Target, a GFA family protein from Pseudomonadota: MEQAMNAIEGGCACGAVRYRSNSAPVFSLHCHCRQCQRISGTGHASLFGLPAASVVMTGDLKLHQLIADSGNRVSAGFCPQCGNPVMKRSSGHPDLLFLHAATLDDPAQFKADRVVWSASRPPWDHIDPDLPCD

Starting minibinder, 93 residues: GIRKILKAVLKMLIEINEIDEKKLKKQRKIVKILLKDPESKKHYALYVDLHSFLKKYELIFKKKFGKKYVSKILRELNDFIFKHFGIADFMSQ

Folding the sequences together gives this model.
């Protein structure tokens, strides 16, 4: 019998938006960029990336469009019913979908493997000092 | 480099018996395609698929081939994909 990680399941606070994937995250990170801070409402966003094709999502997300430094269109998806940020997609990376770790049914499934945009970290937002930073 | 990592991954995919053979056959095919042109930008989806597969079965690989060895391979593959395909741009200002 194979021993694989459990399926990933989550959704917004009100339950109107749900997702599931049988794939494992390719990336798991804390991002301190200013856009991530504003979207998450704290000093960073904790995000994990899945193969986009592996994610089954139900319910309707509303999208807010952002422009990356590269000119790529980044879509920040949130539940319009409760406001909860759920996902991010990028026109430059169509095969990946990032999800906010705080929407996981089991938050312990998230383990960051890197920190990005660490120079933008506010002084009150503490991070694990052992994580690789850019 | 990345060729060394892909060869190590292929060897693990050939030697492991604890995962369904149909799934392993698919992943060995992916690695063989990647080895023909490891730095091609058109291989983005194949790298994502491969890395996600290795992470899904990570504990099985670690048990068979050693925790430190597998962790190094996975970290190096992850770092290559993140840098080569510009994943940091995904979370830019």
């Amino acid at each position: 019998m194979e021993q694989a990680m459990n399926a990933i399941e989550g959704g917004c606070a009100c339950g109107a938006v749900r997702y599931r994937s049988n794939s494992a995250p390719v990336f798991s990170l804390h991002c301190h960029c200013r856009q991530c801070q504003r979207i998450s409402g704290t000093g960073h966003a904790s995000l994990f990336g899945l193969p986009a094709a592996s994610v089954v999502m139900t319910g309707d997300l509303k999208l807010h469009q952002l422009i990356a430094d590269s000119g790529n269109r980044v879509s920040a998806g949130f539940c319009p019913q409760c406001g909860n940020p759920v996902m991010k997609r990028s026109s430059g990376h169509p095969d990946l979908l990032f999800l906010h770790a705080a929407t996981l049914d089991d938050p312990a499934q998230f383990k960051a493997d890197r920190v990005v945009w660490s120079a933008s970290r506010p002084p009150w937002d503490h991070i694990d000092p052992d994580l690789p930073c850019d | 480099g990345i060729r060394k990592i892909l060869k190590a991954v292929l060897k693990m995919l050939i030697e492991i018996n604890e995962i369904d053979e149909k799934k392993l056959k698919k992943q060995r095919k992916i690695v063989k395609i990647l080895l023909k042109d490891p730095e091609s930008k058109k291989h983005y989806a194949l790298y994502v698929d491969l890395h996600s597969f290795l992470k899904k079965y990570e504990l099985i690989f670690k048990k068979k081939f050693g925790k430190k060895y597998v962790s190094k391979i996975l970290r190096e593959l992850n770092d290559f994909i993140f840098k080569h395909f510009g994943i940091a741009d995904f979370m830019s200002q």

The binder's third helix lies along the target's N-terminal stretch, its fourth covers target Phe27 and Arg114, and its tail reaches across target Leu29, Phe98 and Trp117. All structures and binding outcomes here are computer predictions, not measurements.

Each candidate mutates the baseline, the best design so far. Mutated residues belong to the binder, and the residues they touch belong to the target.

## Candidate 1

Problem: Glu18 grazes Glu2, while Ser52 hydrogen-bonds to Ala24's backbone and rests on Pro51. Do glutamate 18 to isoleucine and serine 52 to asparagine give the target a stronger partner?

Solution: No, a weaker one is predicted. Ile18 gains a backbone bond to Met1, but Asn52 loses serine's contacts, perhaps because it is too large.

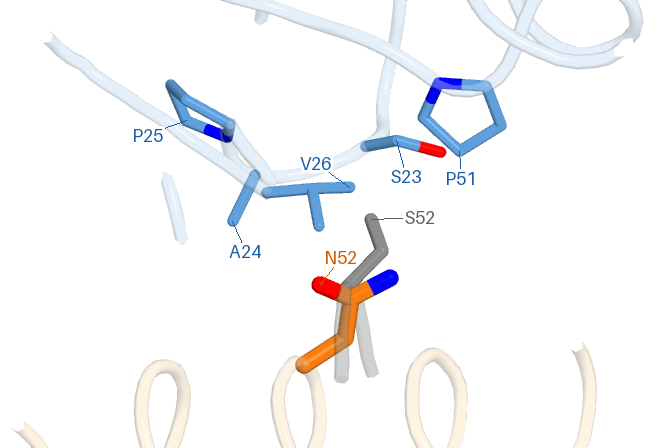
Serine 52 to asparagine near Ala24 and Pro51, with the old side chain gray, the new orange and target residues blue. These views use one predicted model apiece and draw its polar contacts as dashes; the text counts only contacts that most of the models share.

## Candidate 2

Problem: Tyr44 lies against His93 and Asp95, and Phe85's backbone bonds to His93. Do tyrosine 44 to threonine and phenylalanine 85 to arginine enhance affinity?

Solution: No, predicted affinity is comparable. Thr44 hardly reaches its partners and Arg85 keeps the backbone bond, suggesting neither ring is essential.

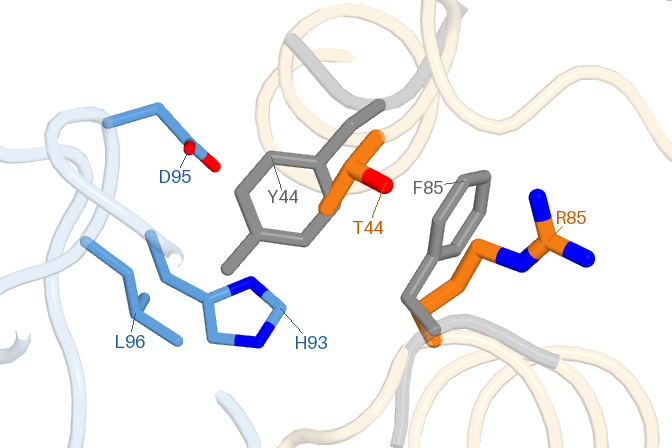
Tyrosine 44 to threonine and phenylalanine 85 to arginine, near His93 and Asp95.

## Candidate 3

Problem: Ala45 touches Asp95. Does alanine 45 to lysine improve complementarity?

Solution: No, modelled binding is unchanged. Lysine touches Asp95 without forming a salt bridge.

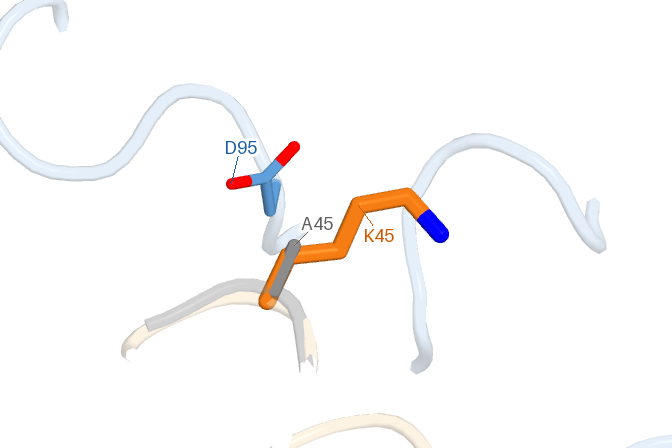
Alanine 45 to lysine, beside Asp95.

## Candidate 4

Problem: Arg75 has no lasting contact, while Phe82 sits on Phe27, Arg114 and Val116. Should arginine 75 to histidine and phenylalanine 82 to lysine enter affinity maturation?

Solution: No, they seem to undermine predicted binding severely. No reliable complex emerges. Lysine plausibly suits this greasy, positively charged patch poorly, though either mutation could contribute.

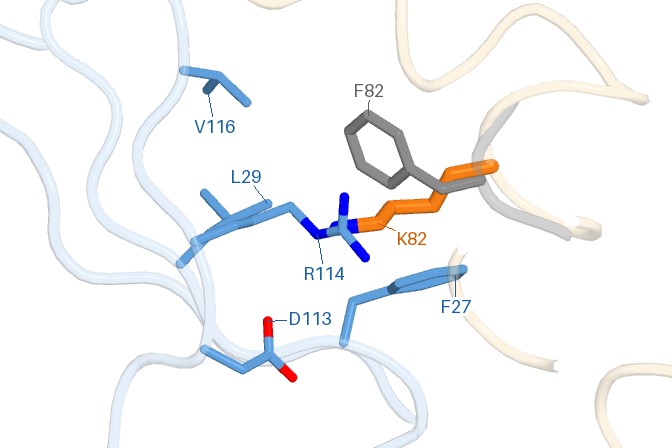
Phenylalanine 82 to lysine, laid onto the earlier pose, near Phe27, Arg114 and Val116.

## Candidate 5

Problem: Ser52 contacts Ala24 and Pro51, and Gln93 hydrogen-bonds to Arg34, Gln35 and Ser120. With serine 52 to isoleucine and glutamine 93 to tryptophan, is binding tighter or looser?

Solution: Looser, by prediction. Both replacements make packing contacts but surrender their hydrogen bonds, and either loss may matter.

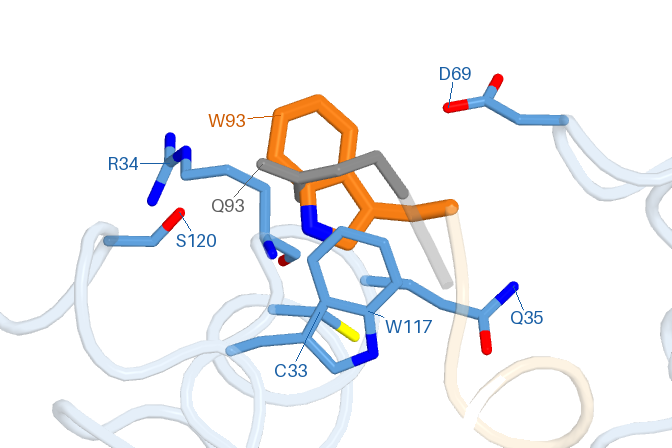
Glutamine 93 to tryptophan, near Cys33, Arg34 and Gln35.

## Candidate 6

Problem: Asn78 contacts Val26, Phe27 and Arg114, while Met91 nestles among Leu29, Cys31, Leu47 and Phe98. Do asparagine 78 to glutamine and methionine 91 to phenylalanine make a stronger partner?

Solution: Yes, a stronger one is predicted, and it becomes the baseline. Gln78 adds a hydrogen bond to Asp113, and Phe91 extends to Val116. Longer polar reach, a fuller hydrophobic pocket or both may explain it.

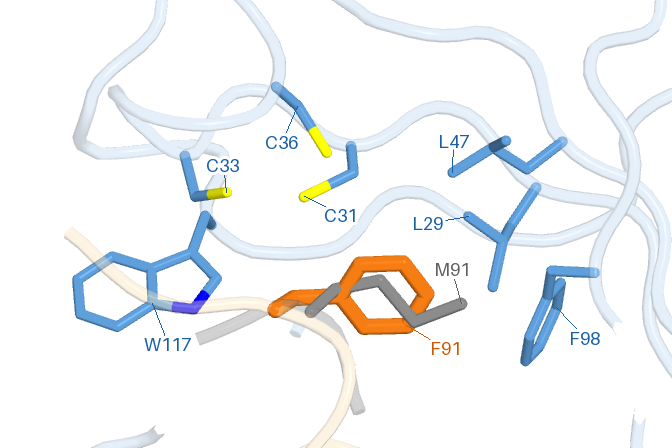
Methionine 91 to phenylalanine, among Leu29, Cys31, Leu47 and Phe98.

## Candidate 7

Problem: Val48 and Ser52 both touch Pro51. Do valine 48 to aspartate and serine 52 to asparagine enhance affinity?

Solution: No, computed affinity is greatly diminished. Asp48 only brushes Val26, and Asn52 has no stable contact. A charge facing nonpolar surface probably compounds a poor fit at 52.

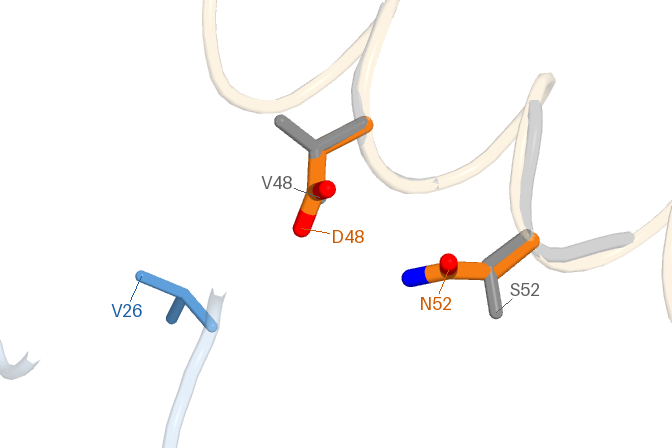
Valine 48 to aspartate and serine 52 to asparagine near Val26, with the old binder laid onto the new pose.

## Candidate 8

Problem: Phe82 covers Phe27, Arg114 and Val116. Does phenylalanine 82 to tryptophan improve complementarity?

Solution: No, predicted binding worsens sharply, with no trustworthy docking. The larger ring probably does not fit.

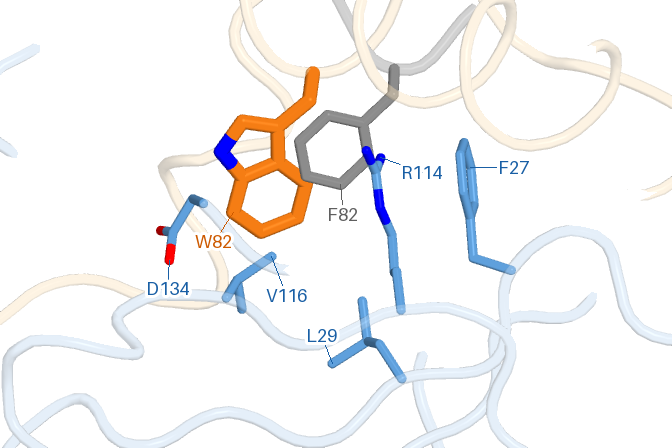
Phenylalanine 82 to tryptophan, near Phe27, Arg114 and Val116.

## Candidate 9

Problem: Ile87 contacts Phe27, His93, Leu96 and Phe98, and Gln93 bonds to Arg34 and Ser120. Should isoleucine 87 to leucine and glutamine 93 to tyrosine enter affinity maturation?

Solution: No, predicted binding suffers badly. The placement is too uncertain to read contacts from, and neither mutation can be singled out.

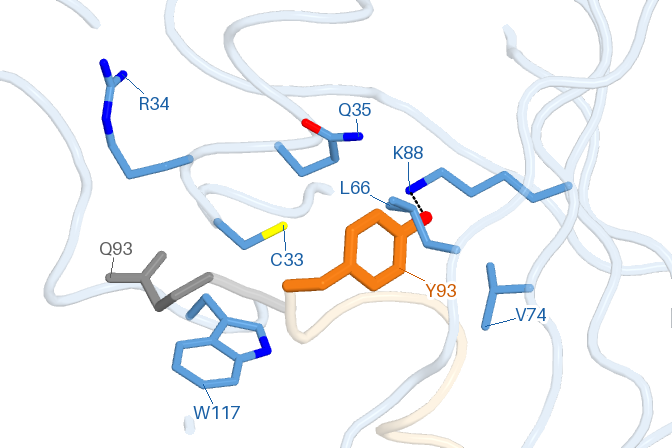
Glutamine 93 to tyrosine, near Arg34 and Trp117.

## Candidate 10

Problem: Phe82 lies against Arg114 as well as Phe27 and Val116. Does phenylalanine 82 to aspartate tighten or loosen binding?

Solution: It loosens modelled binding greatly. Asp82 forms a salt bridge with Arg114, but the binder shifts. Charge pairing apparently cannot replace the ring's packing.

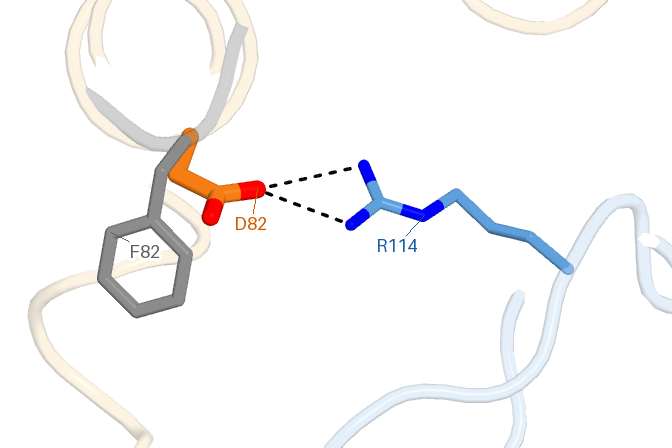
Phenylalanine 82 to aspartate beside Arg114, with the old binder laid onto the new pose.

## Candidate 11

Problem: His51 rests on Val26 and bonds to its backbone. Does histidine 51 to phenylalanine make a stronger partner?

Solution: Yes, a stronger one is predicted, and this is the new baseline. Phe51 keeps the packing without the hydrogen bond, so a nonpolar ring likely suits the valine better.

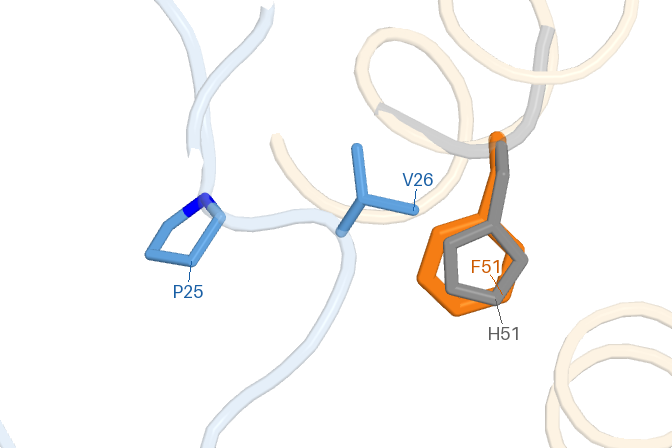
Histidine 51 to phenylalanine, beside Pro25 and Val26.

## Candidate 12

Problem: Ile60 touches Glu2 and Gln3. Does isoleucine 60 to histidine enhance affinity?

Solution: No, computed affinity is comparable. His60 gives up Glu2 but bonds to Gln3's backbone, apparently an even trade.

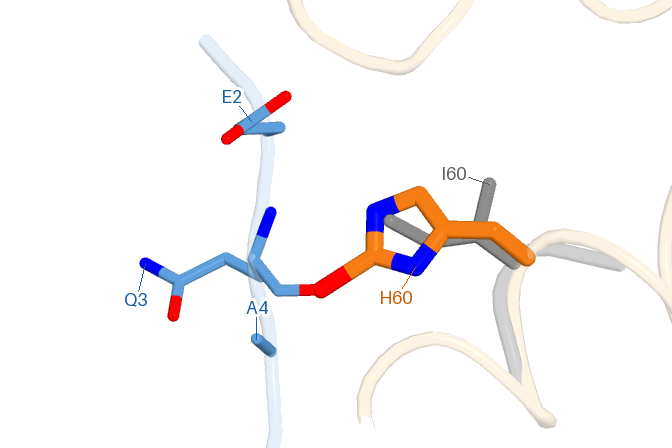
Isoleucine 60 to histidine, near Glu2 and Gln3.

## Candidate 13

Problem: Gln78 lies on Phe27 and bonds to Val26, Asp113 and Arg114. Does glutamine 78 to glycine improve complementarity?

Solution: No, predicted binding worsens. Glycine loses those hydrogen bonds and most of the packing, and may also destabilize the helix.

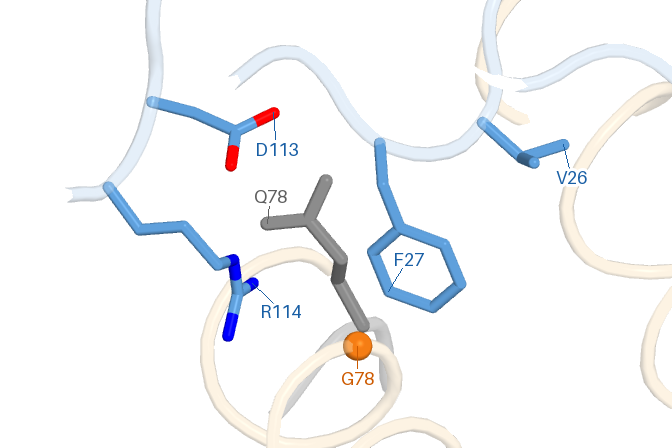
Glutamine 78 to glycine, near Val26, Phe27, Asp113 and Arg114.

## Candidate 14

Problem: Ser52 bonds to Ala24 and touches Pro51. Should serine 52 to aspartate enter affinity maturation?

Solution: No, it seems to undermine predicted binding severely. Asp52 bonds to both Ser23 and Ala24, yet leaves Pro51. Together with the asparagine and isoleucine candidates, this suggests limited room, with charge perhaps an extra cost.

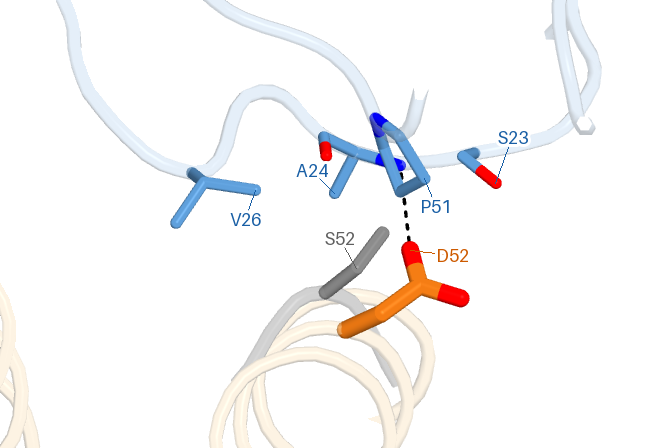
Serine 52 to aspartate, near Ser23, Ala24 and Pro51.

## Candidate 15

Problem: Phe82 spans Phe27, Arg114 and Val116. With phenylalanine 82 to isoleucine, is binding tighter or looser?

Solution: Far looser, by prediction. Ile82 keeps Phe27 and Arg114 but misses Val116. The site seems to need phenylalanine's shape as well as its hydrophobicity.

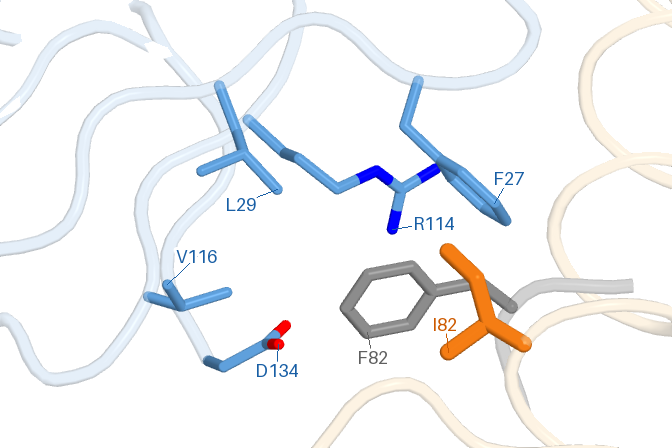
Phenylalanine 82 to isoleucine, near Phe27, Arg114 and Val116.

## Candidate 16

Problem: Arg75 now bonds to Asp113's backbone, close to the like-charged Arg114. Does arginine 75 to glutamine make a stronger partner?

Solution: No, an equivalent one is predicted. Gln75 makes no lasting contact, so the lost bond and relieved repulsion may cancel.

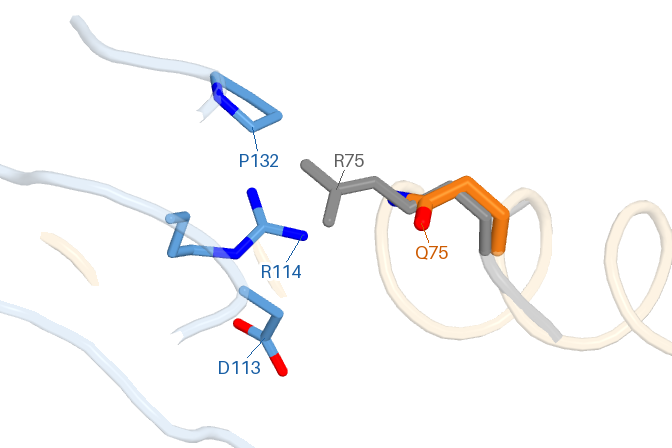
Arginine 75 to glutamine, near Asp113 and Arg114.

## Candidate 17

Problem: Glu18 grazes Met1 and Glu2, and Asp79 forms a salt bridge with Arg114. Do glutamate 18 to leucine and aspartate 79 to glutamine enhance affinity?

Solution: No, modelled affinity is comparable. Leu18 stays peripheral, and Gln79 hydrogen-bonds to Arg114, which seems an adequate substitute.

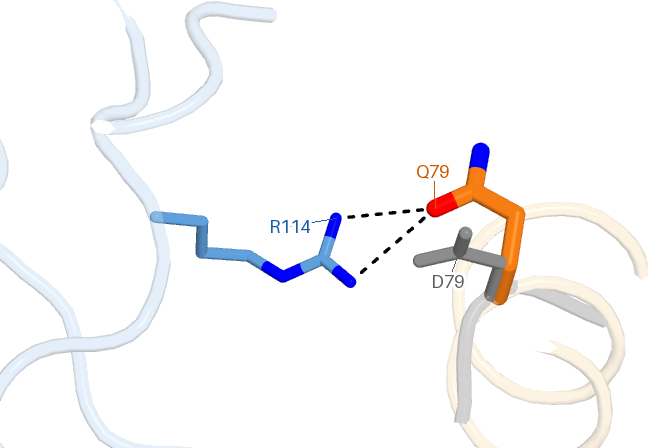
Aspartate 79 to glutamine, beside Arg114.

## Candidate 18

Problem: Tyr44 bonds to His93 and lies against it and Asp95. Does tyrosine 44 to methionine improve complementarity?

Solution: Yes, predicted binding improves, and this becomes the baseline. Met44 packs against His93 and Leu96, while binder Ala45 gains a backbone bond to Asp95. A flexible nonpolar chain may let the surfaces settle together.

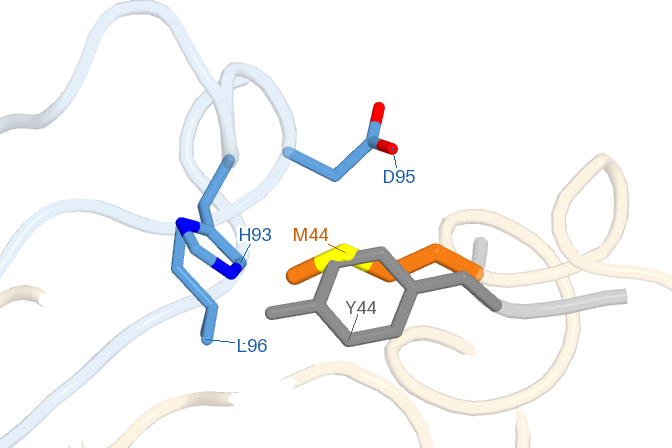
Tyrosine 44 to methionine, near His93, Asp95 and Leu96.

## Candidate 19

Problem: Met12, in the first helix, has no regular target contact. Should methionine 12 to isoleucine enter affinity maturation?

Solution: It is optional, as predicted binding seems unaffected. Ile12 also stays clear of the target, and the baseline stands.

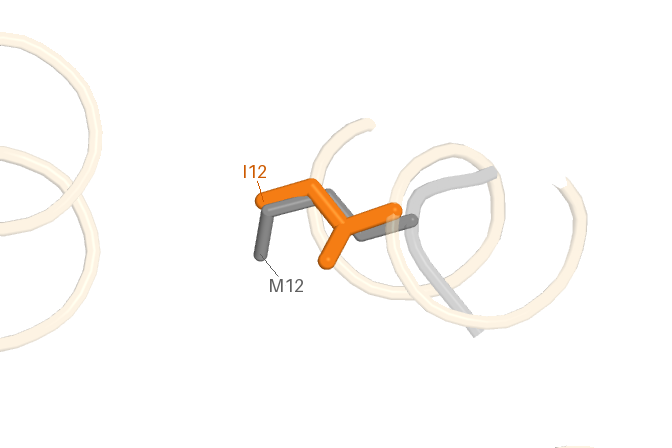
Methionine 12 to isoleucine, with no target residue close enough to show.

## The resulting design

The best design is candidate 18: GIRKILKAVLKMLIEINEIDEKKLKKQRKIVKILLKDPESKKHMALYVDLFSFLKKYELIFKKKFGKKYVSKILRELQDFIFKHFGIADFFSQ

It carries tyrosine 44 to methionine, histidine 51 to phenylalanine, asparagine 78 to glutamine and methionine 91 to phenylalanine. Its interface is confidently modelled, and it is predicted to bind far better than the starting design.

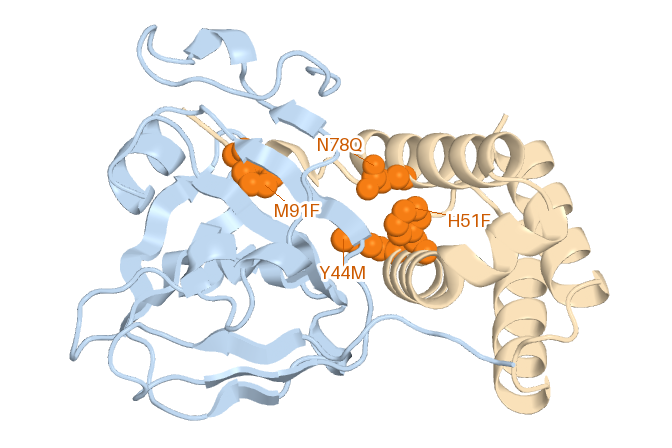
The final complex, with the target pale blue, the binder pale orange and the mutated side chains as orange spheres.

The predictions favor closely fitted nonpolar side chains on the binder: Phe82 over target Phe27, Arg114 and Val116, Phe51 on target Val26, and Met44 against target His93 and Leu96. Position 82 is especially strict, with larger, aliphatic and charged replacements all faring much worse. Binder Phe91 also looks well suited to its hydrophobic pocket, though it is only tested alongside Gln78.

Among polar binder residues, the predictions favor a small serine at 52 and a long hydrogen-bonding glutamine at 78. Paired mutations more tentatively support keeping Val48, Ile87 and Gln93, while positions 12, 18, 45, 60, 75, 79 and 85 tolerate some change. The moves they disfavor are added bulk at 52, glycine at 78, large aromatics at 93 and charges where the binder meets nonpolar surface.